# Mutating a minibinder against YbeY

The target was endoribonuclease YbeY from Pseudomonadota.

Target sequence: MLRSFQRWLEAIPALRRRKGMSEINILIVDGKSGRDYNRRFRARDYATNVLSFPYEPVAGEASGLLGDLVICAPVVAREAREQGKDPRDHYAHLAIHGALHLLGHDHEDDAEAERMEALERRILAGFGIADPYRGAEG

Starting binder sequence: MTRREARRAFLRFVRLFFRQGGEIPPGARRFYVILRNGRGFEMDAETLRRHYEEVLEEFIRAFR

Structure prediction before any mutation:
């Protein structure tokens, strides 16, 4: 998985344009802990399979750290099964989605959500991964 | 990957979790540090816990 995370994240245009060191940490957790942390650390009551914790540098600090992602492995497995897709493709989507959040992208309104989703589709298509948002609305 | 790079990334991760209550999540399974140009490392849950304990003393000293 390490090499796969590297390939997926390096495909994000904003990260490719950075010239200094870039660092993202990824923590994989079980389903019980993932649900507990999602409810405790999110102000909104909606399900998410990845949590993003952006890093704010201390004044004067030169840092390449973007932040941390927490991904719930049983949720990934369940969602991939429900959507009829390879769990690896689902990890790719969540890693890219979480990294875009660390880069300051958001989906709080419809325009931001559409822009973020379009970027995700484009990046995932480069890996041959199907549009994760197809059929989200019936 | 060098040990120095891995240690620095791990210390930053620990600092973020101290903001959240000071513990590595009990359900942690794997930790990945993703760096540029194919660099990085991964740890299992036992190794992650050991690094946390070993580094905590140095983290308390490191106030810069």
């Amino acid at each position: 998985m390490l090499r796969s995370f590297q390939r997926w994240l390096e495909a994000i245009p904003a990260l490719r344009r950075r010239k200094g060191m870039s660092e993202i940490n990824i923590l994989i957790v079980d389903g019980k802990s993932g649900r507990d942390y999602n409810r405790r650390f999110r102000a909104r009551d909606y399900a998410t399979n990845v949590l993003s914790f952006p890093y704010e540098p201390v004044a004067g600090e030169a840092s390449g750290l973007l932040g941390d992602l927490v991904i719930c492995a049983p949720v990934v497995a369940r969602e991939a099964r429900e959507q009829g897709k390879d769990p690896r493709d689902h990890y790719a989507h969540l890693a890219i989605h979480g990294a875009l959040h660390l880069l300051g992208h958001d989906h709080e309104d419809d325009a931001e959500a559409e822009r973020m989703e379009a970027l995700e589709r484009r990046i995932l298509a480069g890996f041959g991964i199907a549009d994760p948002y197809r059929g989200a609305e019936g | 990957m060098t040990r120095r790079e891995a240690r620095r990334a791990f210390l930053r991760f620990v600092r973020l979790f101290f903001r959240q209550g000071g513990e590595i999540p009990p359900g942690a399974r794997r930790f990945y540090v993703i760096l540029r140009n194919g660099r990085g490392f991964e740890m299992d849950a036992e190794t992650l816990r050991r690094h946390y304990e070993e580094v905590l003393e140095e983290f308390i000293r490191a106030f810069r």

All structures and binding outcomes here came from computational prediction, and none was measured experimentally.

## E42M

E42M, in the binder's second strand, lowered predicted affinity. The glutamate had only grazed target L2, yet with methionine the complex could not be modelled reliably. So small a contact did not explain the loss. The starting design remained the parent.

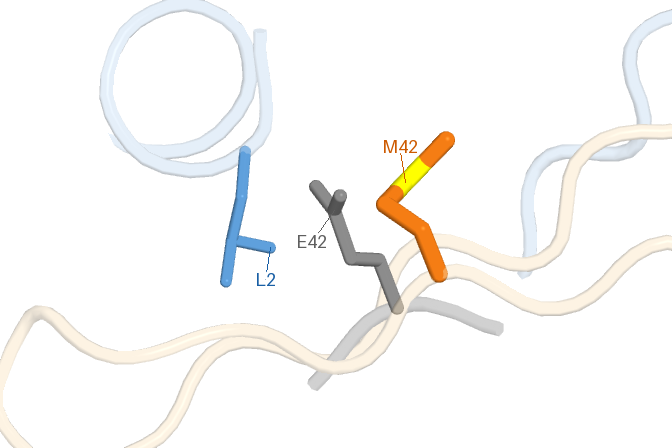
E42M near target L2, with the variant laid onto the parent's pose; the old side chain is gray, the new one orange and target residues blue. Each close-up shows one of several predicted models, with close polar atoms joined by dashes; the text follows the consensus of the predictions, so the two can differ.

## A9I and I34M

Predicted affinity fell with A9I and I34M. Binder A9, in the first helix, had no steady target contact. I34, in the first strand, had rested against target F5, Q6, L9 and I26 and hydrogen-bonded backbone to backbone with I24. The variant had no dependable pose. Flexible methionine may have fitted this largely nonpolar patch less well, but either mutation could have been responsible.

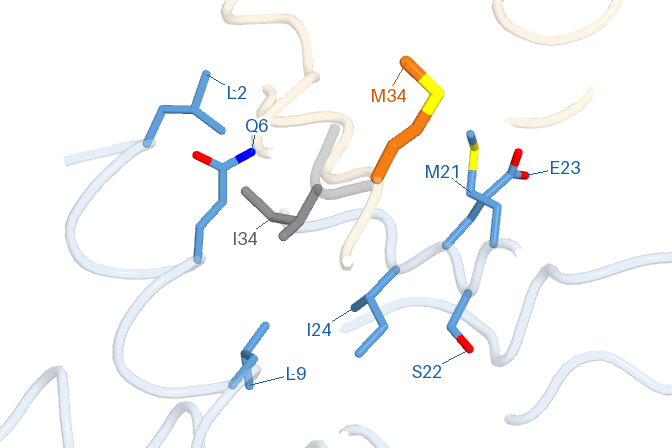
I34M with target L2, Q6, L9 and M21 through I24.

## R30E and V33F

Combining R30E and V33F also reduced predicted affinity. In the binder's first strand, R30 had paired with the backbone of target I28, and V33 had touched target E23. The variant's placement was uncertain, so the effects of charge reversal and added bulk could not be separated.

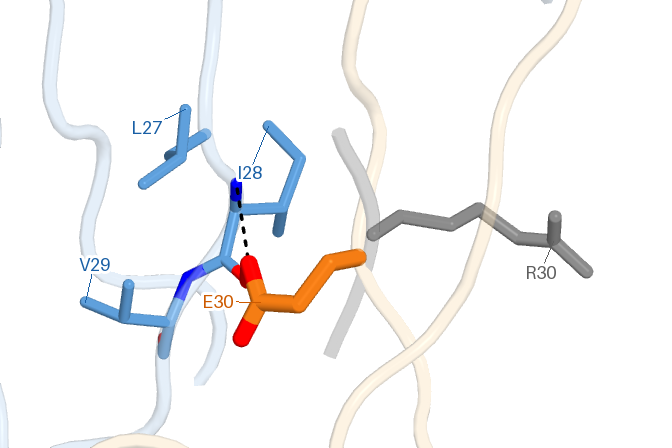
R30E with target L27, I28 and V29.

## E42R

With E42R, predicted affinity dropped. Replacing the glutamate near target L2 with a positive side chain left no trustworthy pose, just as neutral methionine had.

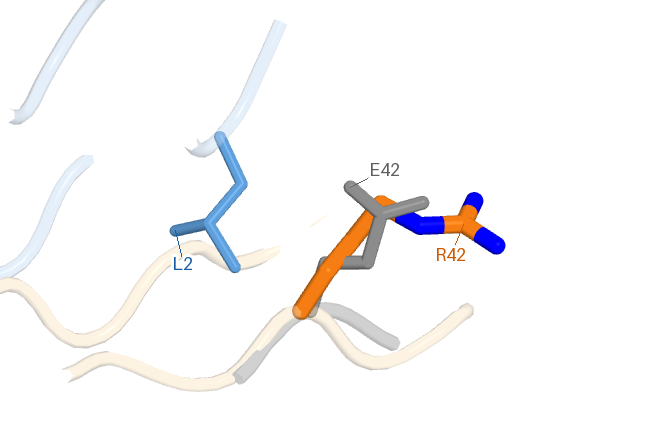
E42R beside target L2.

## R29K and L48F

R29K with L48F left predicted affinity about level. In the binder's first strand, lysine kept the backbone hydrogen bond to target I28 but lost arginine's contacts with V29 and D30. In the second helix, L48 had made no steady contact, and phenylalanine only brushed target L27. The pair seemed tolerated but was not carried forward.

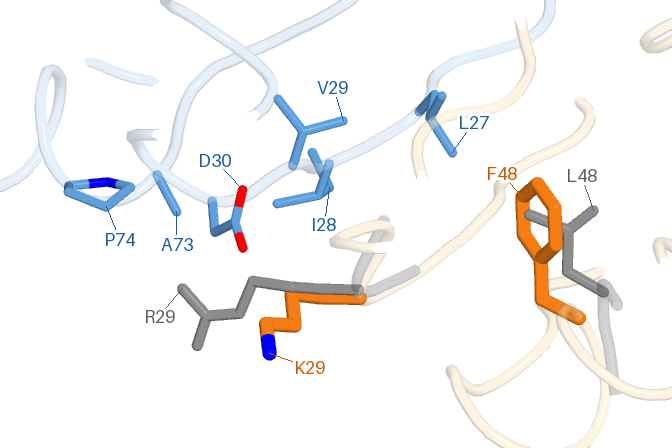
R29K and L48F with target L27 through D30, A73 and P74.

## R29T and L35D

Predicted affinity declined with R29T and L35D, and the binder could not be placed with confidence. Threonine shortened the side chain that had met target V29 and D30. Aspartate replaced a first-strand leucine lying against target E23, so repulsion between acids was a plausible, though unisolated, cause.

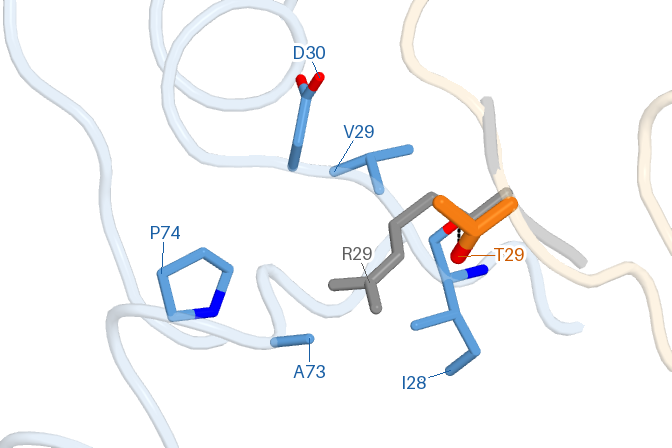
R29T with target I28, V29, D30, A73 and P74.

## G38L

G38L brought a fall in predicted affinity. The glycine, in the loop after the binder's first strand, had hydrogen-bonded through its backbone to target Q6. Leucine gave no reliable complex, perhaps because the loop needed a backbone shape that glycine adopts more easily.

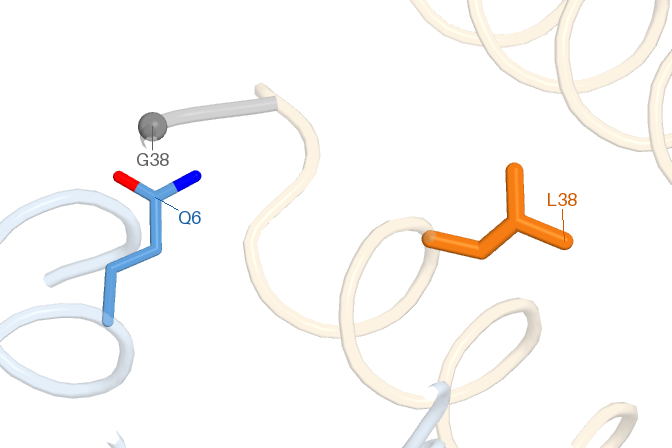
G38L near target Q6, with the variant laid onto the parent's pose.

## Q20F

Q20F raised predicted affinity. The glutamine, in the binder's first helix, had lain against target F41, whereas phenylalanine engaged both F41 and Y37. A ring nestled against these aromatic residues probably buried more nonpolar surface than the amide had. The gain came although binder P25 lost contact with target L27 and binder R39 lost its backbone hydrogen bond to target Q6. This variant became the parent.

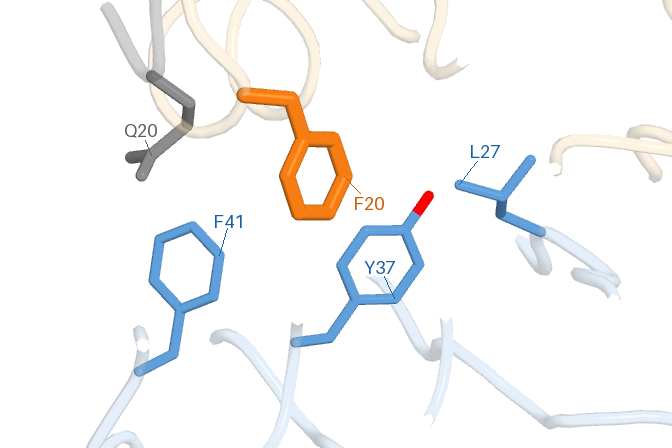
Q20F with target L27, Y37 and F41, with the earlier binder laid onto the variant's pose.

## G40A

On the new parent, G40A cut predicted affinity sharply. This binder loop glycine had only skimmed target L2 and Q6, but adding a methyl group left the pose unresolved. Tight space or a backbone conformation suited to glycine may have mattered more than those faint contacts.

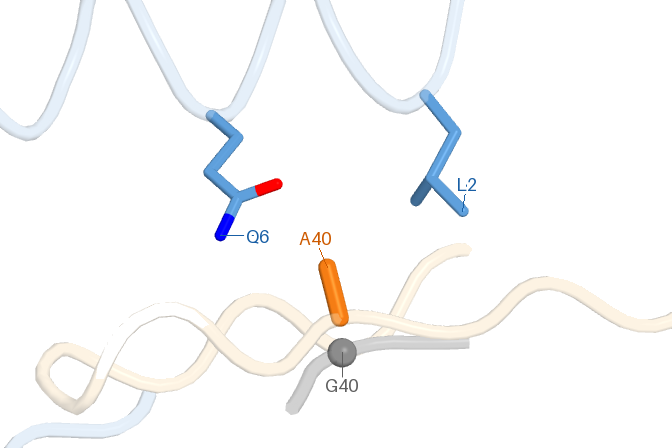
G40A with target L2 and Q6.

## L16I and V33M

Predicted affinity went down with L16I and V33M. Binder L16, in the first helix, had sat against target L27, F53, D68 and V70, while isoleucine merely grazed D68. M33 touched target E23 as valine had. Elsewhere, binder R12 gained contact with target L65, and binder R36 lost target M21. Isoleucine branches closer to the backbone and may have lacked the shape to reach the hydrophobic patch, though it was not tested alone.

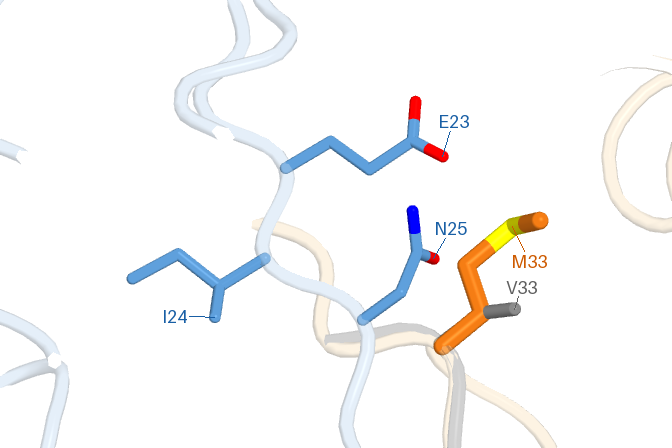
V33M with target E23, I24 and N25.

## F31W and N37A

F31W with N37A produced a large fall in predicted affinity and no credible pose. In the binder's first strand, F31 had leaned on target L27, while loop residue N37 had made only glancing contact with target Q6 and E10. Tryptophan may have been too bulky, or alanine may have disturbed the loop.

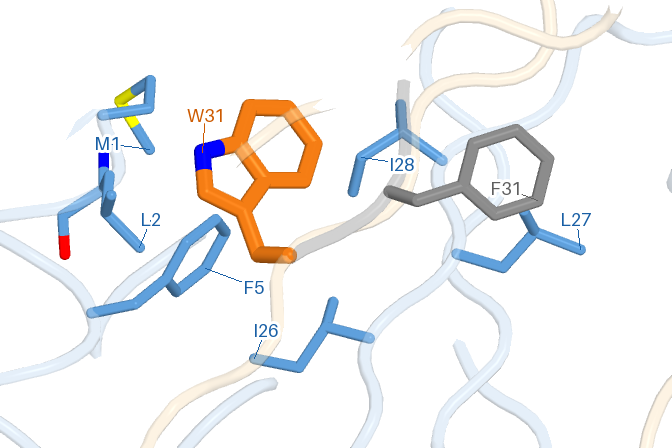
F31W with target M1, L2, F5, I26, L27 and I28.

## R12Y

R12Y lowered predicted affinity. The arginine, in the binder's first helix, had formed a salt bridge with target E23. Tyrosine instead touched and hydrogen-bonded to both E23 and N25. Binder I34 gained contact with target I24, and binder R36 gained backbone pairing with target S22 but lost M21. Binder L16 also lost target L27 and D68. The new contacts apparently did not repay the missing charge pair and weaker packing.

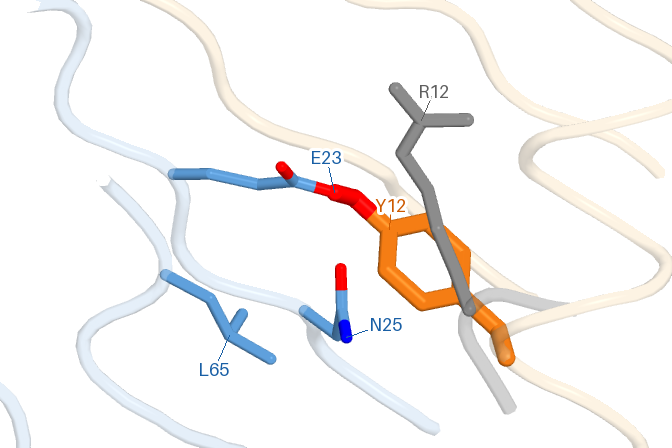
R12Y with target E23, N25 and L65.

## Y32K

Predicted affinity fell steeply with Y32K. From the binder's first strand, tyrosine had covered target M1, L2, F5, I26 and I28 while pairing with the backbone of I26. Lysine yielded no convincing complex, probably because a slender, charged side chain could not replace a broad ring on this hydrophobic surface.

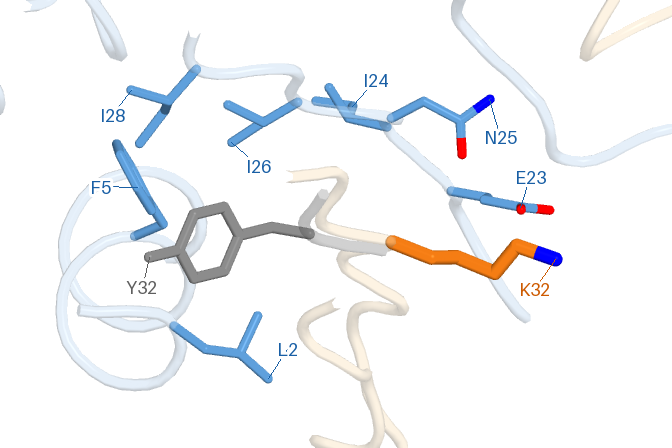
Y32K with target L2, F5, E23 through I26, and I28.

## A28R

A28R caused a large drop in predicted affinity. The alanine, in the loop before the binder's first strand, had lightly touched target L27, I28 and V29. With arginine the binding arrangement became uncertain, suggesting little room for a long, charged side chain there.

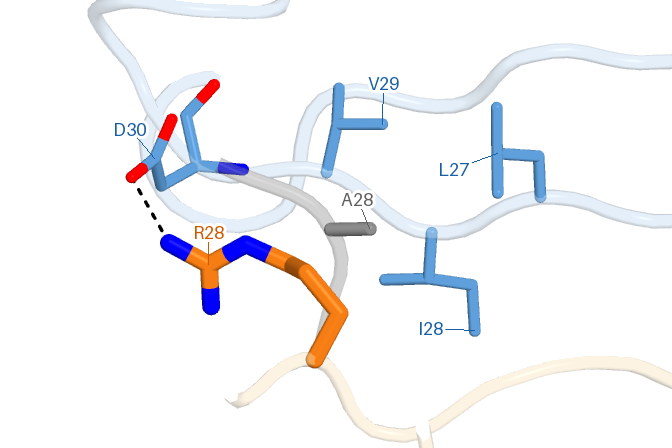
A28R with target L27 through D30.

## E42L

Under E42L, predicted affinity plunged and no reliable pose emerged. Leucine might have seemed a natural partner for target L2, but it joined methionine and arginine as a poor substitute. Glutamate may have supported the binder's own fold, although the interface contacts gave no explanation.

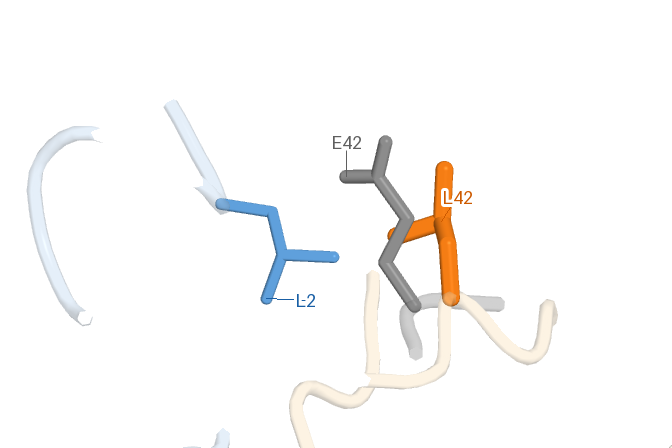
E42L beside target L2.

## F20R

F20R reduced predicted affinity. Arginine kept the contacts with target Y37 and F41 and added F53, which binder R19 ceased to touch. Reaching more residues was not enough. Together with the original glutamine, this suggested that the aromatic patch preferred a nonpolar ring to a polar or charged group.

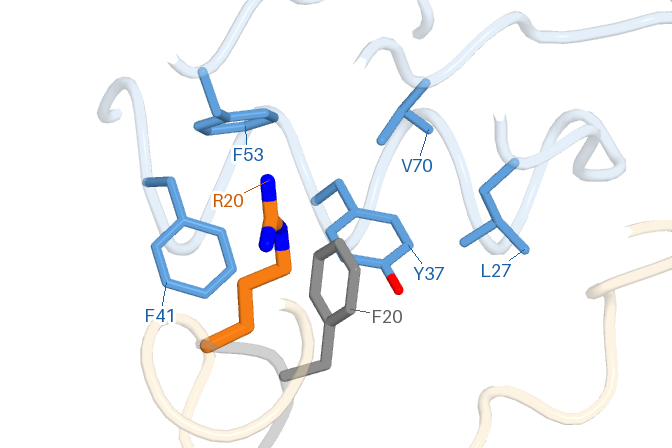
F20R with target L27, Y37, F41, F53 and V70.

## G27R

Predicted affinity dropped markedly with G27R. The backbone of this binder loop glycine had hydrogen-bonded to target S33 and to the backbone of D30. Although arginine could in principle pair with that aspartate, the variant had no dependable pose. The close backbone approach probably required glycine's small size or flexibility.

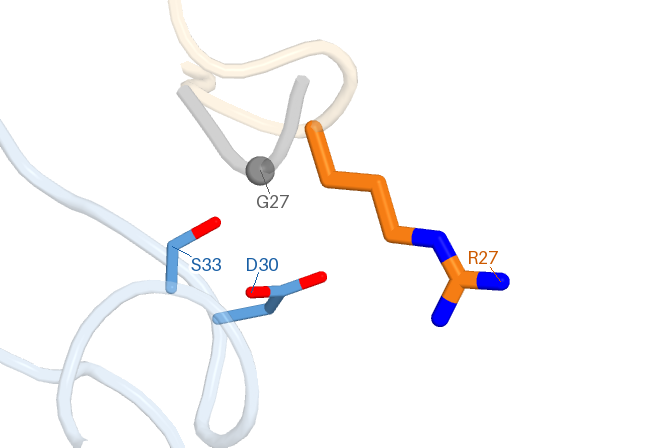
G27R with target D30 and S33.

## R36L and N37D

R36L with N37D gave a large rise in predicted affinity. In the loop after the binder's first strand, R36 had hydrogen-bonded to the backbones of target L15 and R18 and touched M21 and S22. Leucine instead settled against L15 and S22 and paired backbone to backbone with S22. D37 brushed target G20, where asparagine had brushed Q6 and E10. Binder P25 regained target L27, while binder R15 lost a salt bridge with target D68.

Hydrophobic packing and extended backbone pairing plausibly explained the gain, but neither mutation was tested alone. Both were carried forward into the new parent.

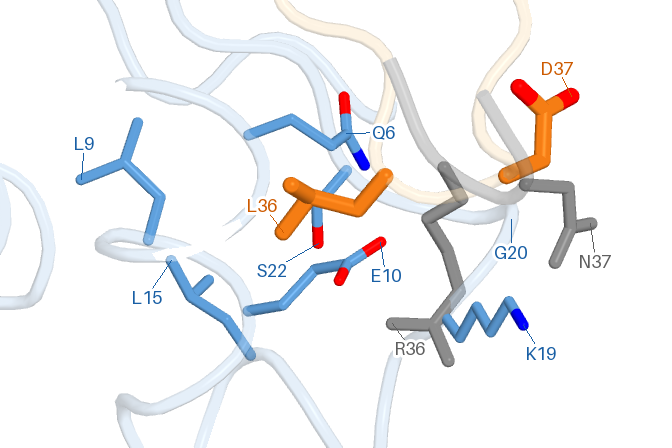
R36L and N37D with target Q6, L9, E10, L15, K19, G20 and S22.

## A9R and L16I

With A9R and L16I, predicted affinity fell a long way. Binder position 9 still made no steady contact. Isoleucine at 16 gave up target L27, F53 and V70 and rested on D68 instead. Binder L36 gained target L9, but binder R12 lost its backbone hydrogen bond to target N25, and binder F13 lost target I26. Both variants containing L16I had thus left the same hydrophobic patch, pointing to leucine's shape, though A9R could have contributed.

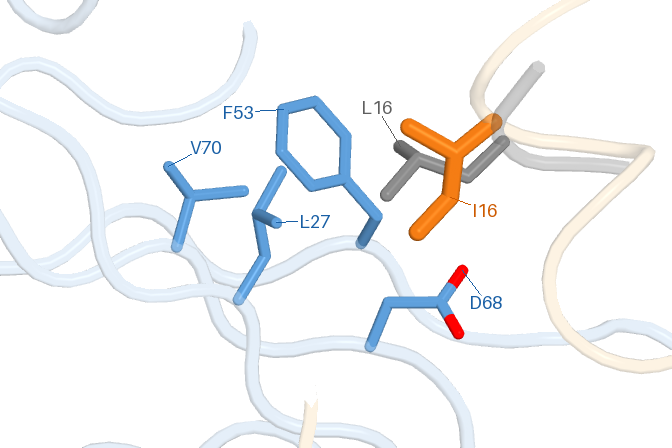
L16I with target L27, F53, D68 and V70.

## The best design and what YbeY wants

The best design carried Q20F, R36L and N37D. Its predicted affinity was far above that of the start, and its interface was modelled with confidence.

Final binder sequence: MTRREARRAFLRFVRLFFRFGGEIPPGARRFYVILLDGRGFEMDAETLRRHYEEVLEEFIRAFR

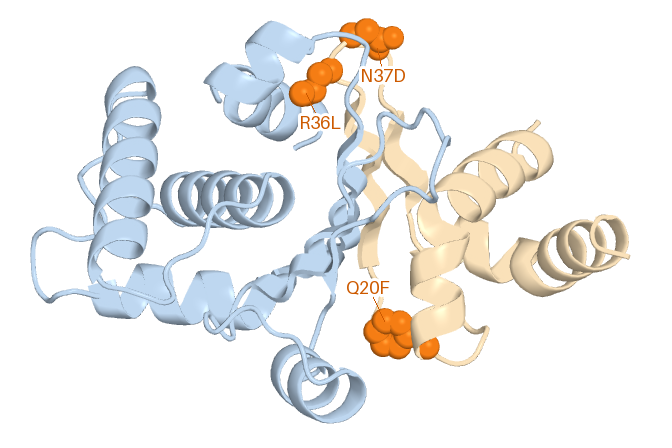
The final complex, with the target pale blue, the binder pale orange and side chains that differ from the start as orange spheres.

The predictions favored a binder strand paired along the target's own, with backbone hydrogen bonds running from binder G27 to L36 and meeting target D30, I28, I26, I24 and S22. That strand carried an aromatic Y32 over target M1, L2, F5 and I28, F31 against target L27, and a branched, nonpolar I34 against target F5, L9 and I26. At its end, the favored pair was L36, facing target L15 and S22, and D37.

In the binder's first helix, the predictions favored positive R12 opposite target E23, leucine at 16 against target L27, F53 and V70, and an aromatic ring at 20 against target Y37 and F41.

They disfavored positive charge at binder positions 20 and 32, larger residues at the loop positions G27, A28, G38 and G40, and every tested replacement of E42. Isoleucine at 16 and aspartate at 35 also looked best avoided, though both were seen only alongside other mutations.